Student: A phenylalanine sits in a loop of this target, a TfoX/Sxy family protein from Hyphomicrobiales, possibly just one domain of it.

Target: MAVSKEFAECLREQFSVVPGSETRRMFGGVGVFRHGLMYALGTSGGRLAFKTDSETIPAFEAAHCEEWIHTRANGTTARMGYWYAPDYILDDPEAFEKWAFEAYVTAVRADSRKPAGKRKLK

Starting minibinder: MSRRKRRLIREVKEEVRKLKERIEEDAKDLLEDVRDSLAEMIEEGRESDLSYFKYWFEEYVEYYKEETKKQLRDLVDRLIKMIKKAEKQ

How does the binder meet that ring?

Tutor: Its second and third helices gather around the ring, the target's Phe27, while the third also crosses neighboring strands. Every structure and outcome here is computed, with no measured affinity behind it.

Student: Is V34K likely to hurt the interaction?

Tutor: Yes, badly: no reliable binding arrangement is predicted. The binder's Val34, in helix 2, rests against the target's Phe27, and a long, charged lysine probably suits that greasy spot poorly.

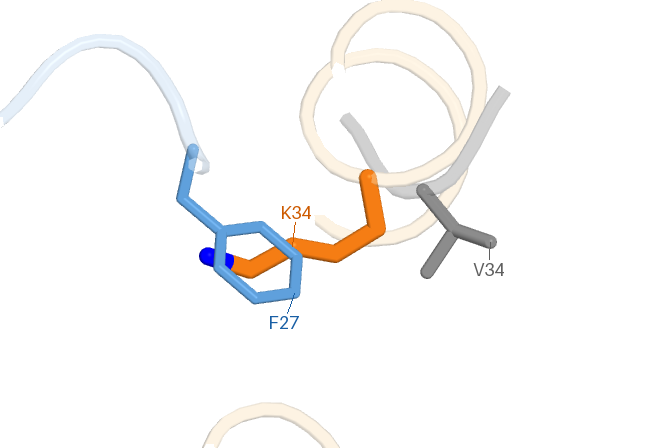
V34K beside the target's Phe27, overlaid on the earlier pose, with the old side chain gray, the new one orange and target residues blue. Only one of the repeated predictions is pictured each time, with dashes for its possible hydrogen bonds; some don't hold up in repeat predictions, and the text doesn't count them.

Student: Does Y60Q make this a better binder?

Tutor: No, a far worse one, with no dependable placement predicted. The binder's Tyr60, in helix 3, lies against the target's Met80. Glutamine may be too polar to replace that ring.

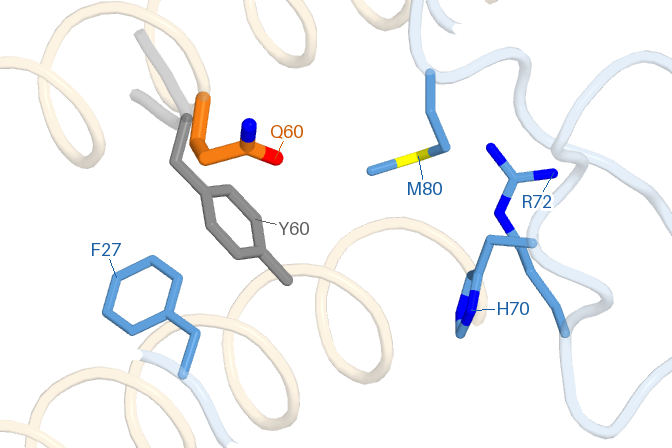
Y60Q with the target's Phe27, His70, Arg72 and Met80.

Student: Does the K13E mutant hold on more tightly?

Tutor: Seemingly yes, in the prediction. Neither residue at this helix 1 position keeps contact with the target. Elsewhere, the binder's Asp26 gains a hydrogen bond to the target's Asn74, and its Glu67 a salt bridge to the target's Arg72. The effect looks indirect, perhaps from added negative charge facing a basic site. K13E joins the parent sequence.

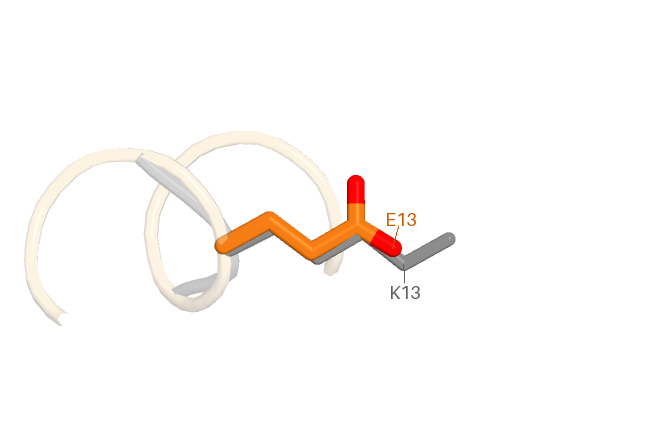
K13E, with the old binder overlaid on the new pose and no target residue close enough to draw.

Student: Would Y60L weaken the interaction?

Tutor: No, predicted binding stays about the same. In this parent, tyrosine touches the target's Phe27 and Met80. Leucine keeps only Phe27, and some hydrogen bonds elsewhere disappear. Unlike glutamine, it preserves a nonpolar surface, which may suffice. The parent sequence keeps tyrosine.

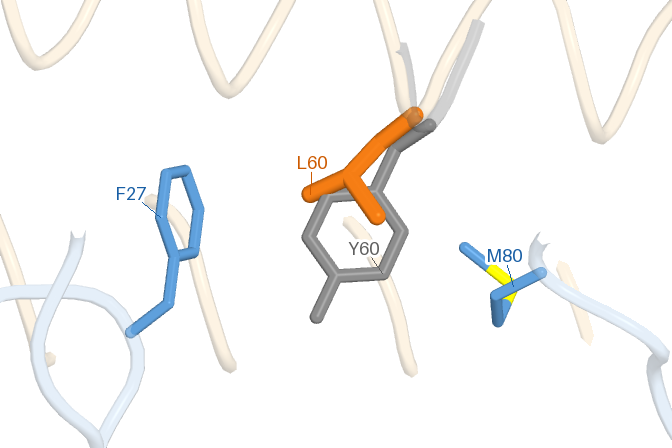
Y60L with the target's Phe27 and Met80.

Student: Does E59M improve the binder?

Tutor: No, it is predicted to be worse. The binder's Glu59, in helix 3, forms a salt bridge with the target's Lys51 and a hydrogen bond with its Tyr82. Methionine trades these for packing against Met38 and Tyr82, apparently a poor exchange. The binder's Glu67 also loses its salt bridge.

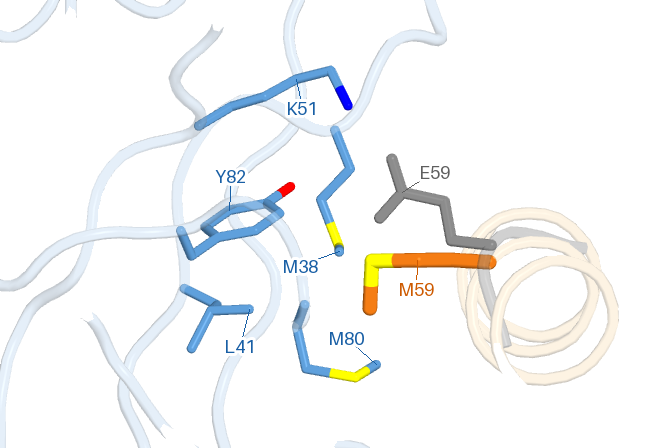
E59M with the target's Met38, Leu41, Lys51, Met80 and Tyr82.

Student: Does F57L tighten the grip?

Tutor: Seemingly not; the modelled grip stays similar. Leucine leans on the target's Phe27 from helix 3, as phenylalanine does, so an aromatic ring appears optional. The parent is unchanged.

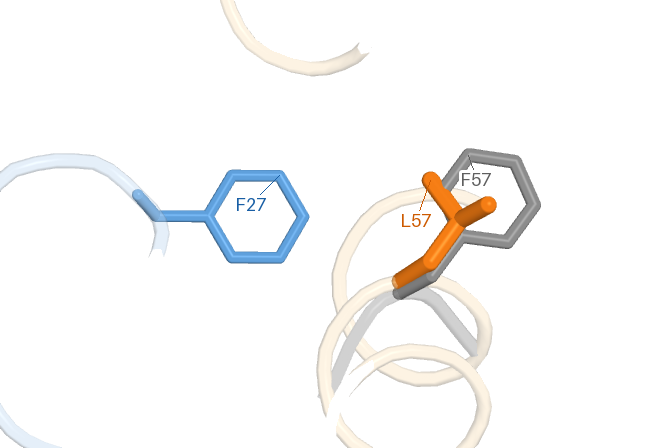
F57L with the target's Phe27.

Student: Is Y63L likely to do harm?

Tutor: No, the predicted interaction is much the same. The binder's Tyr63, in the loop after helix 3, covers the target's Ala78, Arg79 and Met80 and hydrogen-bonds to the Arg79 backbone. Leucine retains just Met80, suggesting the rest is dispensable, but it isn't carried forward.

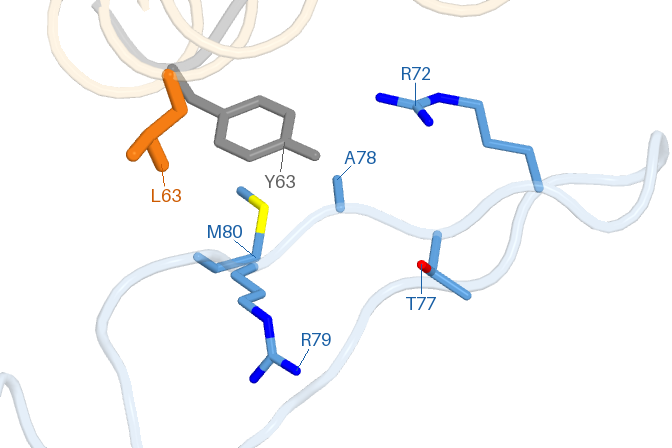
Y63L with the target's Arg72, Ala78, Arg79 and Met80.

Student: Is the binder better with F53N?

Tutor: No, far worse; the prediction finds no convincing complex. The binder's Phe53, in helix 3, presses against the target's Phe27. Small, polar asparagine presumably cannot shield that ring from water.

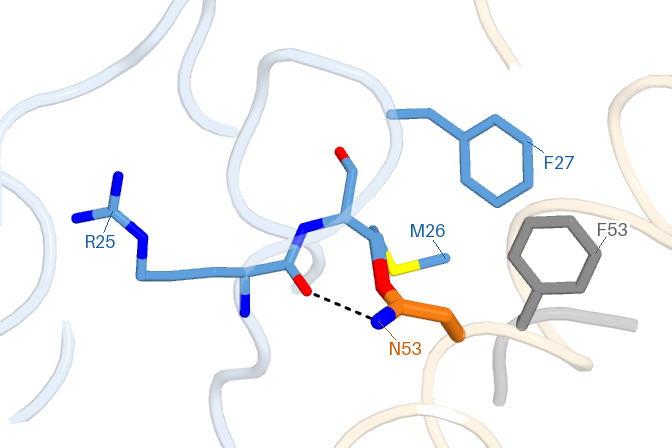
F53N with the target's Arg25, Met26 and Phe27.

Student: Does E25K give a firmer hold?

Tutor: Seemingly not; the computed hold loosens. Both side chains touch the target's Asn74 from helix 2. The binder's Tyr60 gains a hydrogen bond to the target's His70, but both interactions that arrive with K13E vanish. Positive charge may be unwelcome near the target's Arg72.

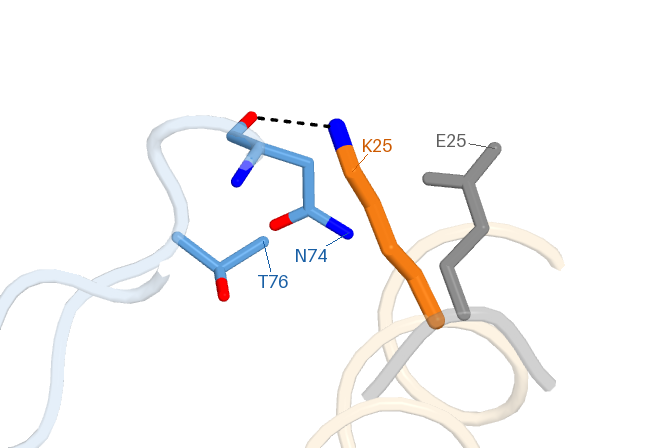
E25K with the target's Asn74 and Thr76.

Student: Should I expect K65S to hurt?

Tutor: No, it is predicted to help greatly. Neither lysine nor serine at this loop position steadily touches the target. The binder's Trp56 picks up the target's Gly29, and its Tyr60 packs against His70, while its Arg22 and Asp26 lose contacts with the target's Thr76 and Arg72, respectively. These shifts don't clearly explain so large a gain. The parent sequence now carries K13E and K65S.

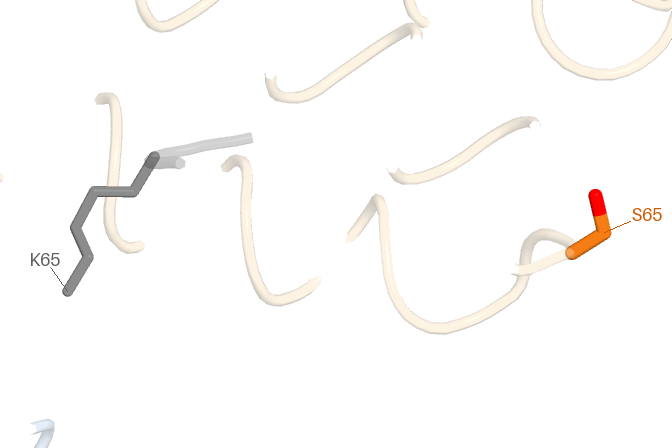
K65S, with the old binder overlaid on the new pose and no target residue near enough to show.

Student: Does Y64W make a better binder?

Tutor: No, a much worse one by prediction. The binder's Tyr64, in the same loop, hydrogen-bonds to the target's Arg72, which tryptophan only grazes. Despite gains elsewhere, the binder's Asp33 and Tyr60 leave the target's Phe27. The bulkier ring may disturb the fit, since a lost hydrogen bond seems too little to explain it.

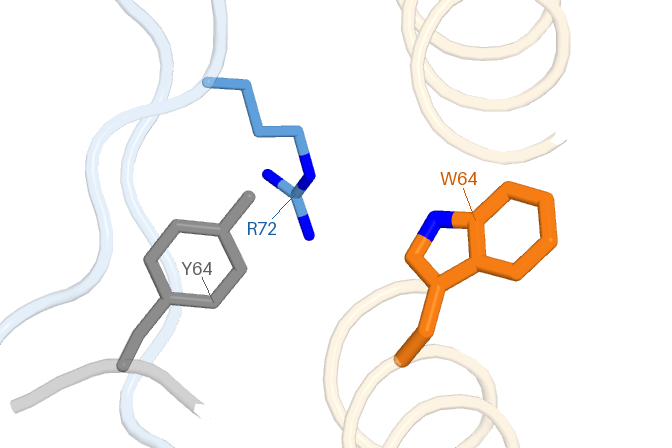
Y64W beside the target's Arg72, with the old binder overlaid on the new pose.

Student: Does the Y63W mutant grip more tightly?

Tutor: Seemingly not; its predicted grip loosens sharply. Tryptophan keeps the target's Ala78, Met80 and the Arg79 backbone bond, and adds Arg72. But it loses packing on Arg79, and the binder's Tyr52 and Trp56 lose contact with the target's Glu22 and Gly29, respectively. Since leucine is tolerated, excess bulk is a plausible cause.

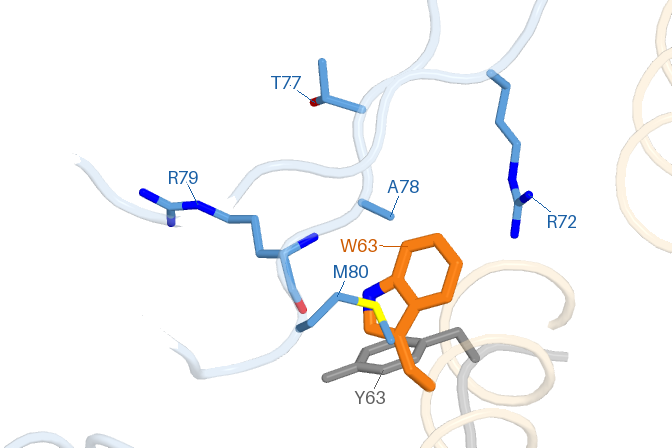
Y63W with the target's Arg72, Ala78, Arg79 and Met80.

Student: Is F53I likely to weaken binding?

Tutor: Yes, that is the prediction. Isoleucine still touches the target's Phe27 and adds Met26, though the binder's Trp56 loses the target's Gly29. Its nonpolar surface may explain the milder loss than with asparagine, but a branched chain seems an imperfect substitute for a flat ring.

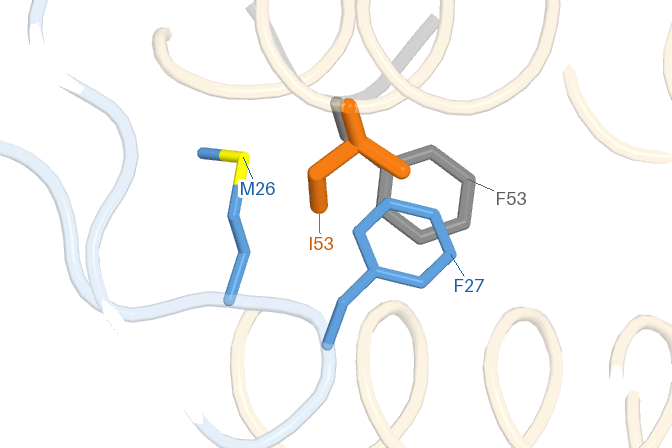
F53I with the target's Met26 and Phe27.

Student: Is E59W an improvement?

Tutor: No, it is computed to be far worse. Tryptophan reaches the target's Met38, Leu41, Trp68, Met80 and Tyr82 but, like methionine, gives up the Lys51 salt bridge and Tyr82 hydrogen bond. It may also crowd its neighbors: the binder's Trp56 and Tyr60 lose the target's Leu41 and Phe27, respectively. More contact need not mean better fit.

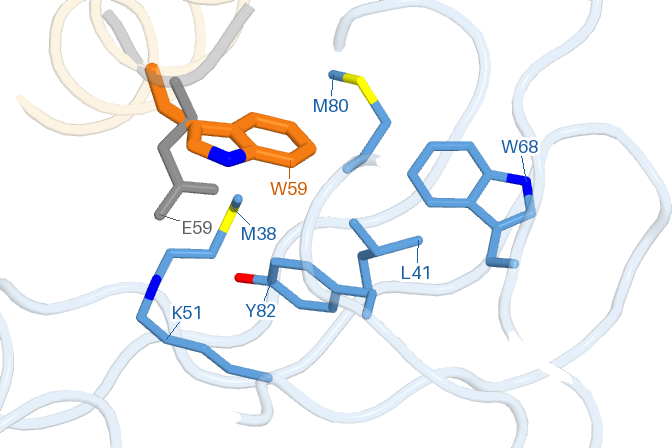
E59W with the target's Met38, Leu41, Lys51, Trp68, Met80 and Tyr82.

Student: Does W56F strengthen the hold?

Tutor: Seemingly not; the predicted hold is similar. From helix 3, the binder's Trp56 spans the target's Met26, Phe27, Gly29, Val30, Gly31, Met38 and Leu41. Phenylalanine misses Gly29 and Val30 but apparently covers enough. The parent keeps tryptophan.

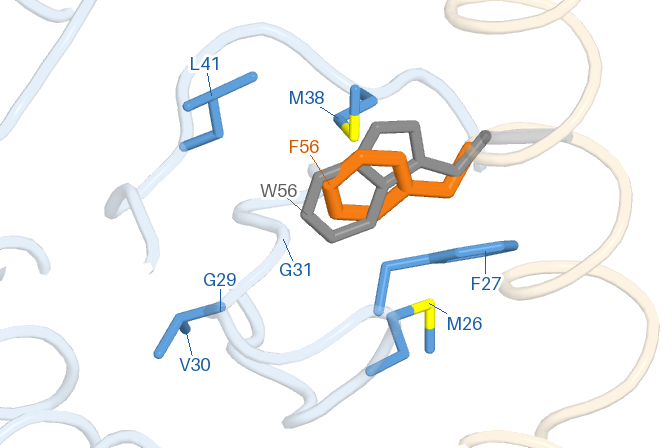
W56F with the target's Met26, Phe27, Gly29, Val30, Gly31, Met38 and Leu41.

Student: Would F53D damage the interaction?

Tutor: Yes, severely, leaving no trustworthy predicted pose. Aspartate replaces the ring against the target's Phe27 with a charge that is costly to bury. Negative charge evidently doesn't suit every part of this site.

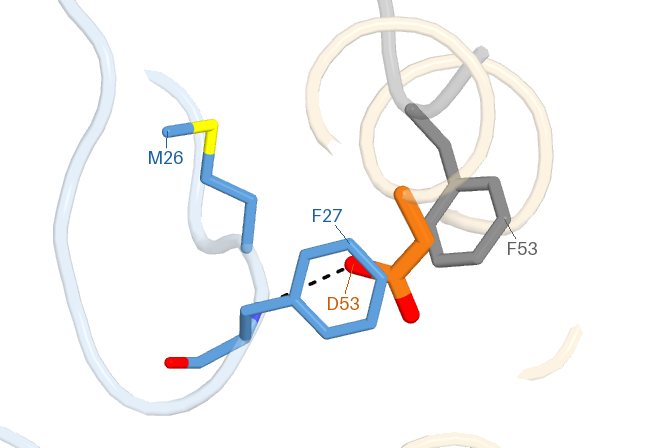
F53D with the target's Met26 and Phe27.

Student: Does Y60L make a better binder now that the parent carries K65S?

Tutor: Yes, it is predicted to. Tyrosine here touches the target's Phe27, His70 and Met80; leucine keeps only Phe27, which the binder's Asp33 stops touching. Those losses don't explain the gain. The same mutation is neutral without K65S, so its value seems to depend on context. It is kept.

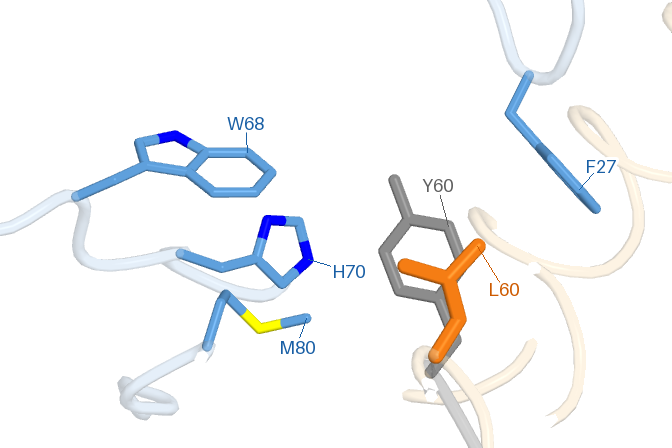
Y60L with the target's Phe27, Trp68, His70 and Met80.

Student: Which design comes out best overall?

Tutor: The one combining K13E, Y60L and K65S, predicted to bind far better than the start, with a confidently modelled interface.

Final sequence: MSRRKRRLIREVEEEVRKLKERIEEDAKDLLEDVRDSLAEMIEEGRESDLSYFKYWFEELVEYYSEETKKQLRDLVDRLIKMIKKAEKQ

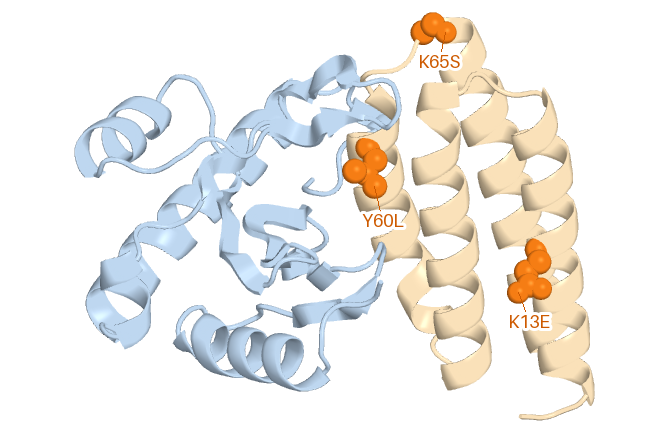
The final complex, with the target pale blue, the binder pale orange and side chains that differ from the start as orange spheres.

Student: So what does this target want from a binder?

Tutor: The predictions favor a nonpolar cradle for the target's Phe27. On the binder, that means phenylalanine at 53, tryptophan or phenylalanine at 56, phenylalanine or leucine at 57, and leucine at 60 alongside Ser65. They also favor Glu59 facing the target's Lys51 and Tyr82, tyrosine or leucine at 63, and tyrosine at 64.

At the rim, the binder's Glu40 and Glu44 pair with the target's Arg25, and its Asp49 with Arg24, while its Tyr52 and Tyr55 rest on the target's Phe33, though no mutant tests these. Replacing the binder's lysines at 13 and 65 is favored even without direct contact.

The predictions argue against lysine at binder positions 25 and 34, small polar residues at 53, glutamine at 60, trading Glu59 for nonpolar packing, and tryptophan at 63 or 64.